# Reading a minibinder's interface with a PAS domain protein

The starting design is a 71-residue minibinder whose two helices, joined by a loop, lie against a PAS domain-containing protein from Aquimarina.

Target sequence: MKELRGYDEMMSGYYEKMSNHMLPLLSWEFYGEHHASLENFKDDLSALTKLTKNWMFEADYQNELIDKQSVIVVTSPSLEIVYASKNMKKMNGYDPKEVIGNSPKMFQGTNTCSVTSAKVRDAINNEKPFEVSILNYRKDNTTYKCLIKGYPVRDKKGKLVNYIAFEKAA

Starting binder: PSPEEKEVLLELYEEASEMKEDLEKELEELKELKKSGELKEKIAEYFINSTKIMIEIAEEMMEDIESRYNQ

A model of the two together, with the target as the first chain:
């Protein structure tokens, strides 16, 4: 395997020449972002298709993920996270694999308003939709306002099987 | 360019060529997903247009690398 030192030096020169016209290393960064975005979307759409097959709840998941840039979180009836869309990492710093099995309370912290948290808990206990803006914490402990639209999900037999949330940073 | 620089230019050209080939496969897959209805038209066109732009960029990179190699 060739040493990468000559690569770094040549890419510096390539950037200097391309700065008069275009930056080719930025183009490779865009390619990497494009590829990851498309693969994450295809993975999320496939997973959501399987997860939602017997649900009575309907949503335009393609539009949510791409146009609205919503992060999608699905829990069990006991509020254990069973799915999170891959765009979560850009919003809060967590990979979906890190959050599976946890409670969504993992995103709250010291400065999260307890009144708002109680509203969410009450809606969940009554199996009702909710929409809140709540102070959440990223993996690096910075805070952000998270707009959350949550819905109880029943299967085609009427049994509560999940909660789904559509989340955006404000 | 030095022999070491020519070696790196060849590696970069091969990488850009592989990137272009991958993008062309993605483009054809996206067109099929649009045709089958698995992707909604608006979403498919978003990715198709992005992919076409990336193919053009890869082609421009390959041309620039060739020019540098032949100096």

The binder's first helix runs along target Trp28, Tyr31, His34 and Leu38. Its loop meets target Phe41, Asp60 and Gln62, and its second helix returns past Ile66 toward Phe30 and Trp28. None of these binders has been made or tested, so every structure and binding effect is a prediction.

Each round makes replacements in the binder and is compared with the parent sequence, the best design so far.

## Round 1

What does Glu11→Asp/Phe47→Met do?

Prediction: Computed binding goes down, and the parent sequence stays. In the second helix, Phe47 packs against target Leu38, Phe41 and Ile66, whereas methionine misses Ile66. A flexible chain may fill this hydrophobic patch less well than a ring. However, Asp11 also picks up target Tyr14 and the binder shifts, so the cause is uncertain.

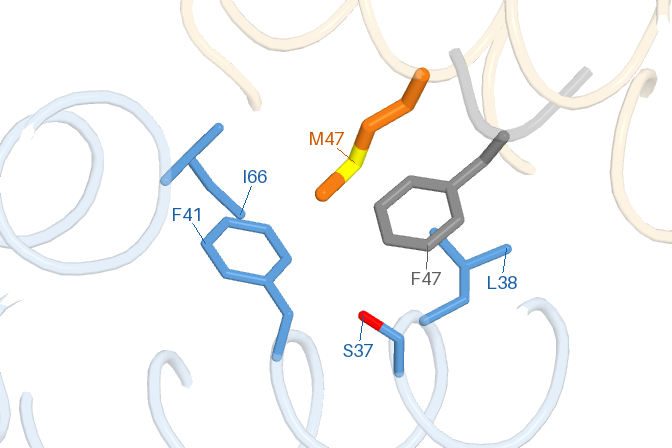
Phe47→Met near target Leu38, Phe41 and Ile66, with the old side chain gray, the new one orange and target residues blue. Throughout, dashed lines are the polar contacts of just the one model drawn; the text counts only contacts that most of the models share.

## Round 2

How does Lys42→His/Tyr46→Lys/Asp64→Phe fare?

Prediction: Computed binding goes up, making this the parent sequence. All three sit in the second helix. His42 trades a salt bridge to target Asp67 for a hydrogen bond and packing, while Lys46 only grazes the target Ile66 that tyrosine lay against. Phe64 reaches target Met18 and His21, where aspartate had no steady partner. That added nonpolar contact may help, though no replacement is isolated.

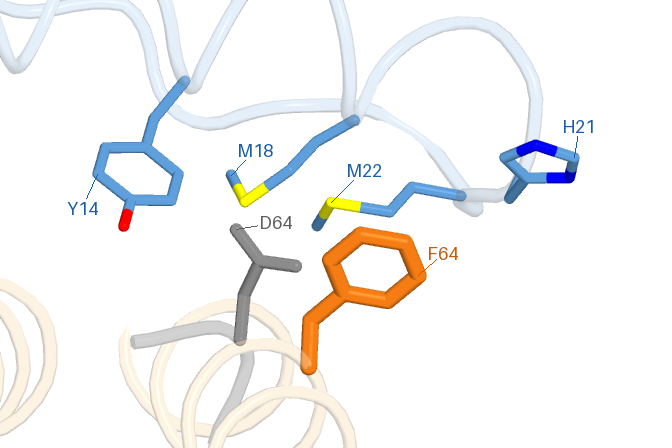
Asp64→Phe near target Met18 and His21.

## Round 3

What follows from Leu12→Ala/Ile57→Leu?

Prediction: Computed binding holds about level, so neither is kept. Ala12, in the first helix, gives up leucine's contact with target Tyr14, while Leu57 finds target Tyr31. The binder shifts, gaining contact with target Leu4 and Tyr7 but losing some with His34. These changes may cancel.

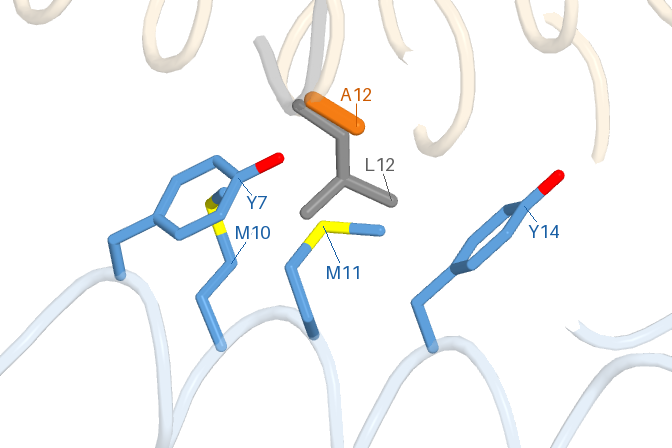
Leu12→Ala near target Met10, Met11 and Tyr14.

## Round 4

What happens with Lys40→Phe/Phe47→Tyr?

Prediction: Computed binding goes down sharply, and the pair is dropped. The binder has no reliable placement, so only the old contacts can guide us. Phenylalanine cannot reproduce the salt bridge from loop residue Lys40 to target Asp60, and Tyr47 would bring a hydroxyl into a hydrophobic patch. Either could be costly.

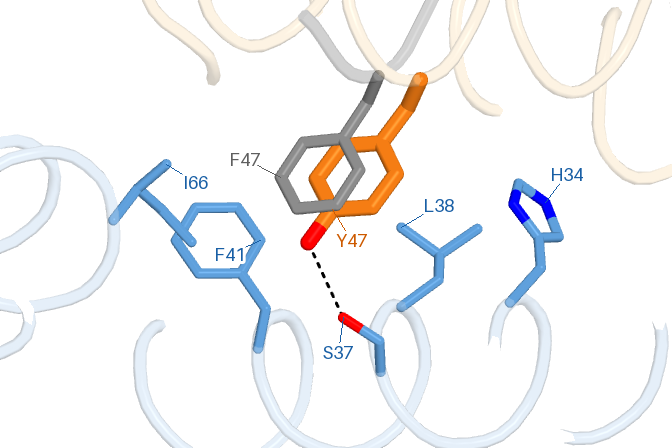
Phe47→Tyr near target Leu38, Phe41 and Ile66.

## Round 5

Where does Leu12→Val/Leu39→Gln/Phe64→Asn lead?

Prediction: Computed binding goes far down, leaving the parent sequence in place. No dependable complex emerges. In the parent, Leu12 touches target Tyr14, Leu39 rests on target Phe41, and Phe64 meets target Met18 and His21. Shortening the first and making the others polar plausibly removes too much nonpolar contact at once.

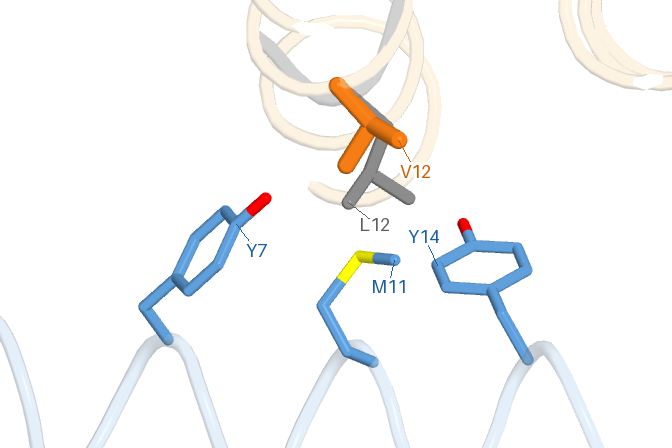
Leu12→Val near target Tyr7, Met11 and Tyr14, with the variant laid onto the earlier design's pose.

## Round 6

What is the effect of Glu11→Trp/Phe64→Tyr?

Prediction: Computed binding scarcely moves, and the parent sequence stands. Trp11 gains a contact with target Met10, while Tyr64 lies against target Leu23 instead of Met18 and His21. This end of the second helix seems to accept either ring.

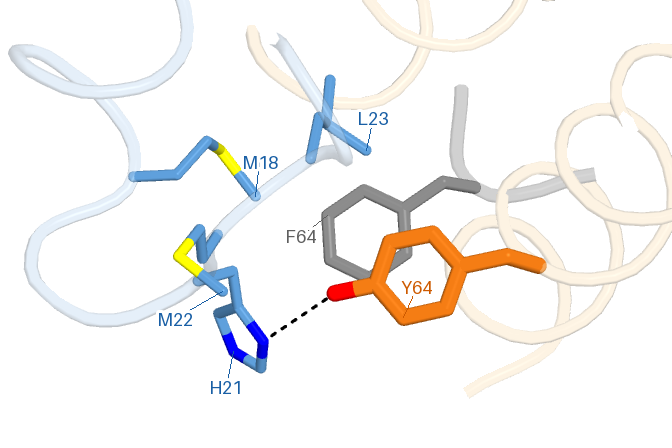
Phe64→Tyr near target Met18, His21 and Leu23.

## Round 7

How does the design respond to Leu9→Met/Ile43→Leu/Arg68→Gln?

Prediction: Down goes computed binding, by a wide margin, and the set is discarded. Ile43, early in the second helix, touches target Phe41, Gln62 and Ile66. Leucine has the same size but branches farther out, and it misses Phe41. Met9 also loses target Tyr14, and binder His42 stops packing on Asp67. Position 68 has no steady contact either way.

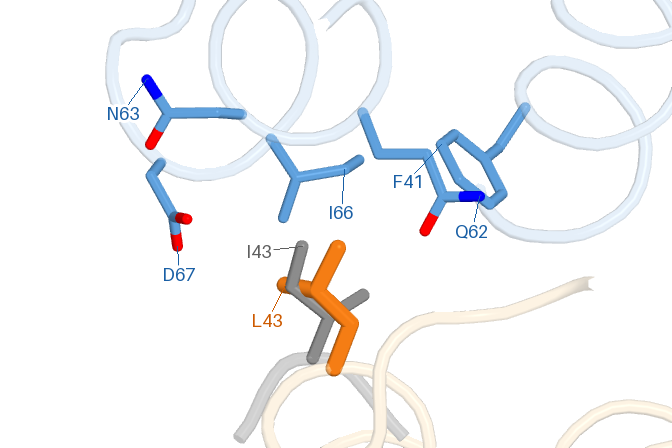
Ile43→Leu near target Phe41, Gln62 and Ile66.

## Round 8

What comes of Leu12→Lys/Leu30→Met/Glu38→Arg?

Prediction: Computed binding goes down, so nothing carries forward. Lys12 loses target Tyr14 and the binder shifts. Met30 still meets target Leu38, and Arg38 keeps the loop's backbone hydrogen bond to target Gln62. Since Ala12 lost Tyr14 without a net cost, these contacts do not fully explain the decline.

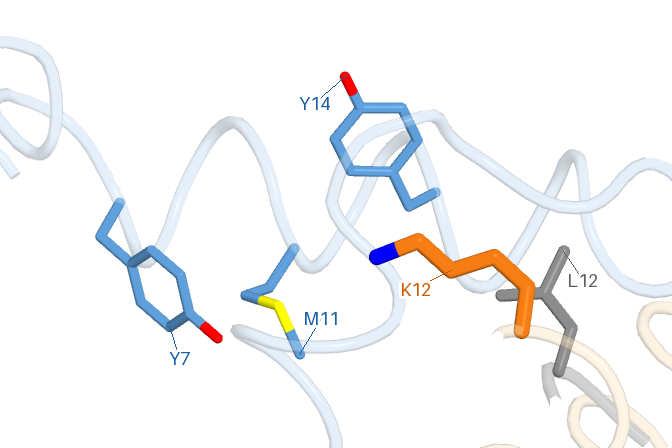
Leu12→Lys near target Tyr7, Met11 and Tyr14.

## Round 9

What does Phe47→Ser/Ile57→Leu bring?

Prediction: Computed binding goes down steeply, and the parent sequence remains. The binder cannot be placed with confidence. Leu57 was tolerated in round 3, so suspicion falls on Ser47, which is probably too small and polar to cover target Leu38, Phe41 and Ile66.

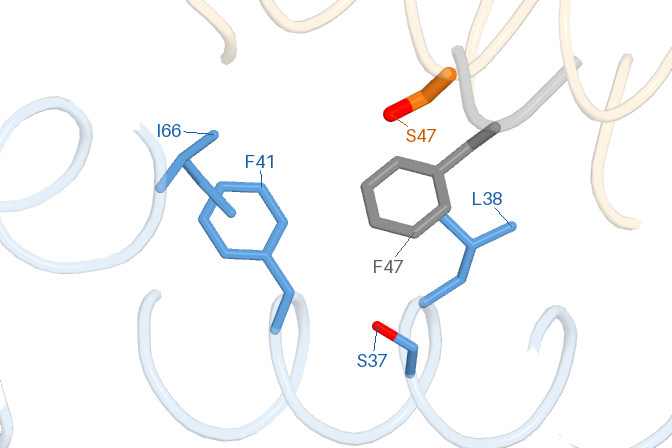
Phe47→Ser near target Leu38, Phe41 and Ile66.

## Round 10

How does Glu15→Met/Asp22→Ile compare?

Prediction: Computed binding is about the same, and neither is adopted. In the first helix, Met15 reaches target Tyr7, Met10 and Trp28, where glutamate had no steady contact. Ile22 only brushes target Tyr31, as aspartate did. Extra contacts need not improve a prediction.

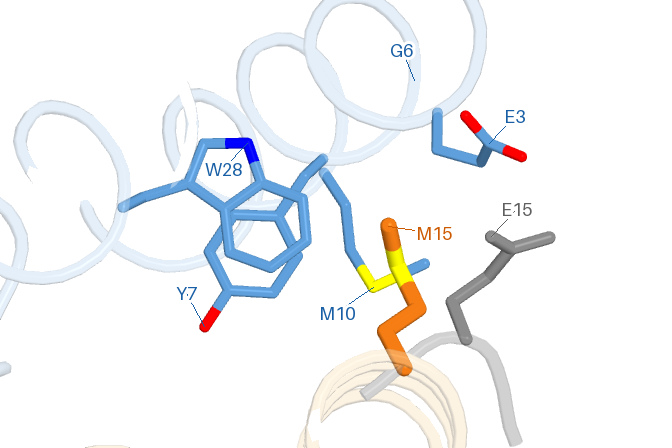
Glu15→Met near target Tyr7, Met10 and Trp28.

## Round 11

What happens under Ile43→Leu/Phe47→Trp/Ser50→Arg?

Prediction: A large drop in computed binding rules this set out. Trp47 keeps phenylalanine's partners and adds target Ser37, but Leu43 again misses target Phe41, and binder His42 again loses its packing on Asp67. Arg50 rests against target His34 in place of serine's hydrogen bond. The echo of round 7 implicates Leu43 without clearing the others.

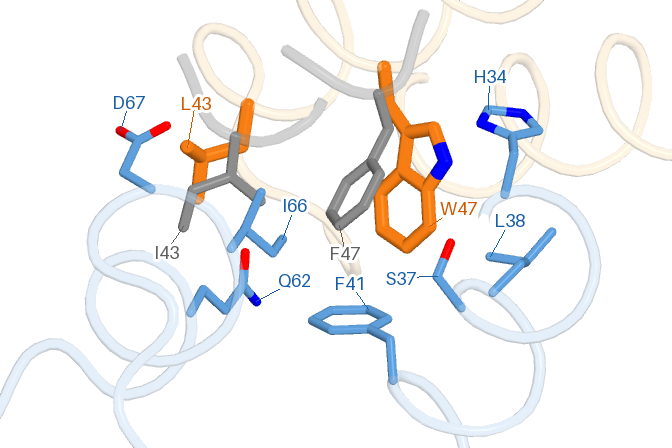
Phe47→Trp/Ile43→Leu near target Ser37, Leu38, Phe41 and Ile66.

## Round 12

Where does Glu5→Leu/Met19→Ile/Phe47→Thr take the design?

Prediction: Computed binding goes down, and the parent sequence is retained. Leu5 finds no steady partner, and Ile19 preserves contact with target Trp28 and Tyr31. Thr47 reaches target Leu38 but neither Phe41 nor Ile66. The binder shifts, and its Leu30 comes off Leu38. Losing the ring is again a likely contributor.

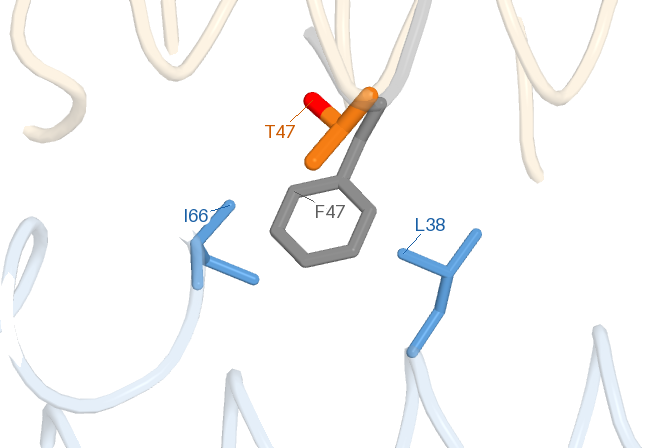
Phe47→Thr near target Leu38 and Ile66, with the old binder laid onto the new pose.

## Round 13

What results from Leu39→Ile/Met54→Leu?

Prediction: Computed binding goes up, and both enter the parent sequence. Ile39 still rests on target Phe41, and Leu54 keeps methionine's contacts with target Phe30, Tyr31 and His34. Elsewhere, the first helix gains contact with target Tyr7, Met10 and Met11, while binder Ser50 loses its hydrogen bond to His34. A subtly better fit is possible, but the contacts give no clear cause.

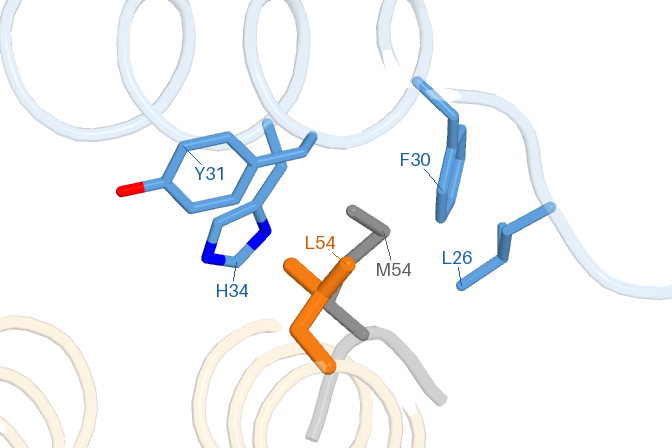
Met54→Leu near target Phe30, Tyr31 and His34.

## Round 14

What does Glu4→Val/Met61→Leu change?

Prediction: Computed binding stays roughly where it was, and so does the parent sequence. Val4, near the binder's start, settles against target Met10, which glutamate only skimmed. Leu61 retains target Met18 and Trp28 but loses Met22. Both positions appear to allow some variation.

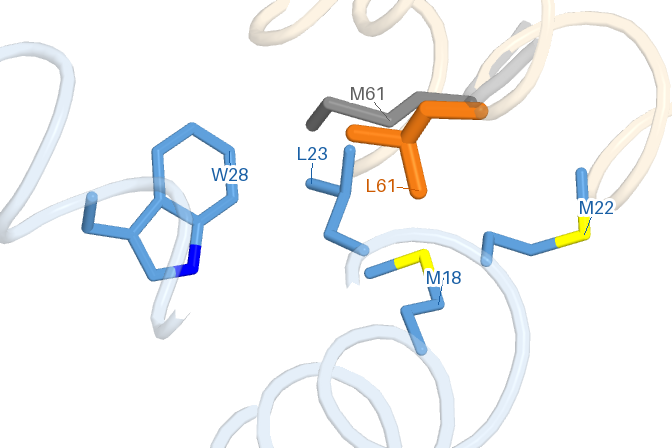
Met61→Leu near target Met18, Met22 and Trp28.

## Round 15

How does Val8→Glu/Glu38→Val/Ser50→Lys turn out?

Prediction: Computed binding goes up, giving a new parent sequence. Glu8 abandons valine's contacts with target Tyr7, Met10, Met11 and Tyr14, while Val38 keeps the backbone hydrogen bond to target Gln62. Lys50 lays its long chain against target Leu4 and His34, where serine only grazed His34.

The binder shifts so that its Lys46 forms a salt bridge with target Asp67, Ile57 meets target Tyr15, and Phe64 meets target Leu23. Better seating of the second helix may outweigh the first helix's losses.

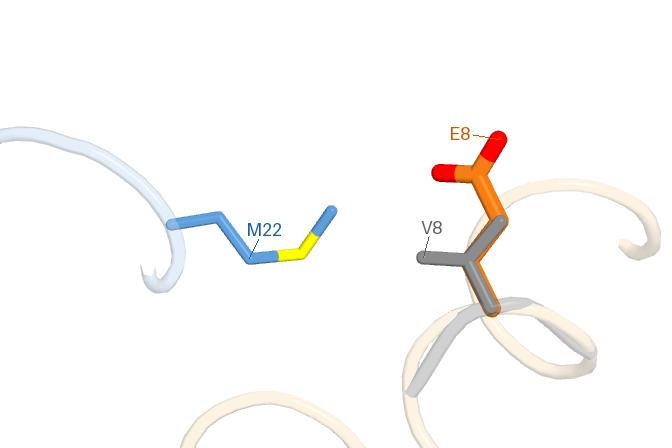
Val8→Glu with target Met22, the old binder laid onto the new pose.

## Round 16

What follows Glu18→Ala/Lys25→Asp/Glu26→Thr?

Prediction: Computed binding shows little change, and the set is not kept. Positions 18 and 25 have no steady target contact before or after. Thr26 loses glutamate's hydrogen bond to target His34 and most of its contact with target Leu38. A new hydrogen bond from binder Asp22 to target Tyr31 may compensate.

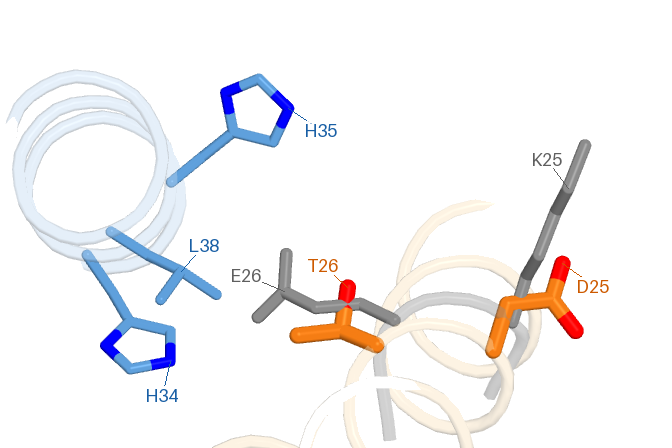
Glu26→Thr/Lys25→Asp near target His34, His35 and Leu38.

## Round 17

What comes from Glu15→Gly/Glu56→Lys?

Prediction: Computed binding is essentially unchanged, so the parent sequence continues. Gly15 loses most of glutamate's contact with target Trp28, suggesting that it contributes little. The charge reversal at position 56 involves no steady target contact.

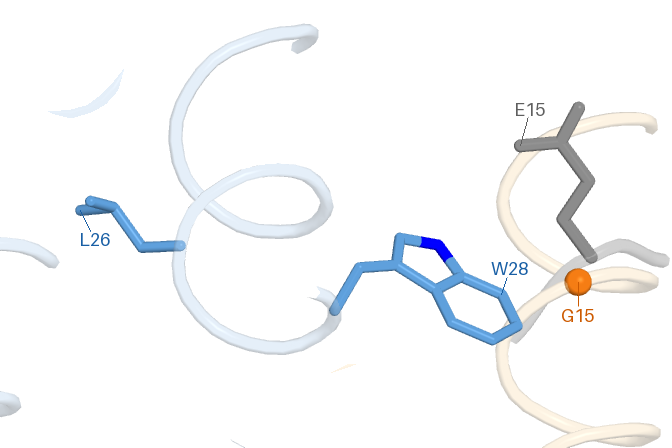
Glu15→Gly near target Leu26 and Trp28.

## Round 18

How does Glu15→Tyr/Leu30→Ala/Ile39→Leu fare?

Prediction: Computed binding goes down a long way, and all three are dropped. Tyr15 leaves target Trp28, Ala30 no longer reaches target Leu38, and Leu39 stays on target Phe41 as the binder shifts. Because glycine was tolerated at position 15, the lost Leu30 packing is a stronger suspect than the lost Trp28 contact, although tyrosine's bulk or the return to Leu39 could also matter.

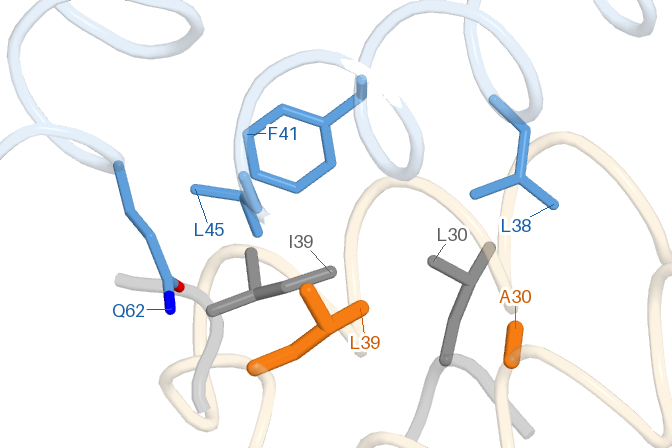
Ile39→Leu/Leu30→Ala near target Leu38 and Phe41.

## What this target wants

The best design comes from round 15 and also carries the replacements from rounds 2 and 13. Its computed binding is far above that of the start, and its interface is predicted with confidence.

Final binder: PSPEEKEELLELYEEASEMKEDLEKELEELKELKKSGVIKEHIAEKFINKTKILIEIAEEMMEFIESRYNQ

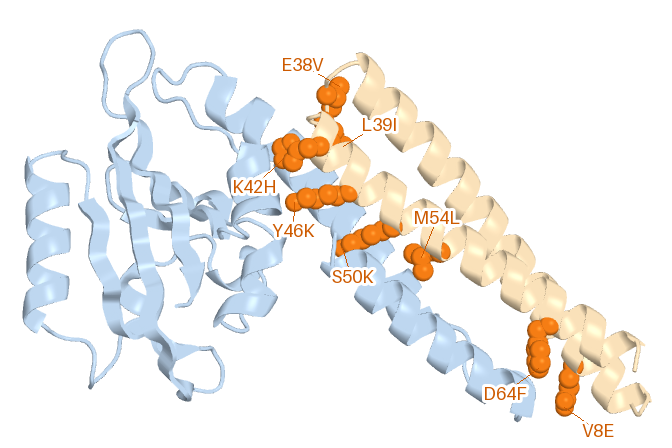
The final complex, with the target pale blue, the binder pale orange and side chains that differ from the start as orange spheres.

The predictions favor close nonpolar packing on target Leu38, Phe41 and Ile66, supplied by binder Leu30, Ile39, Ile43 and Phe47. Farther along, binder Met19, Leu23 and Leu54 cover target Phe30, Tyr31 and His34, and an aromatic ring at position 64 reaches target Leu23.

Around this core, the favored design pairs binder Lys40 with target Asp60, His42 and Lys46 with target Asp67, and Glu29 with target Lys42. Binder Thr51 hydrogen-bonds to target His34, and Lys50 lies against it. The loop's hydrogen bonds to target Gln62 use the backbone, which helps explain how they survive different side chains at position 38.

The predictions argue against replacing binder Phe47, putting leucine at 43, shrinking Leu30, making position 39 polar or removing the charge at 40. Extra contacts from the early first helix bring no consistent predicted benefit. Because replacements always came in groups, the recurring patterns at binder positions 43 and 47 are the firmest guides.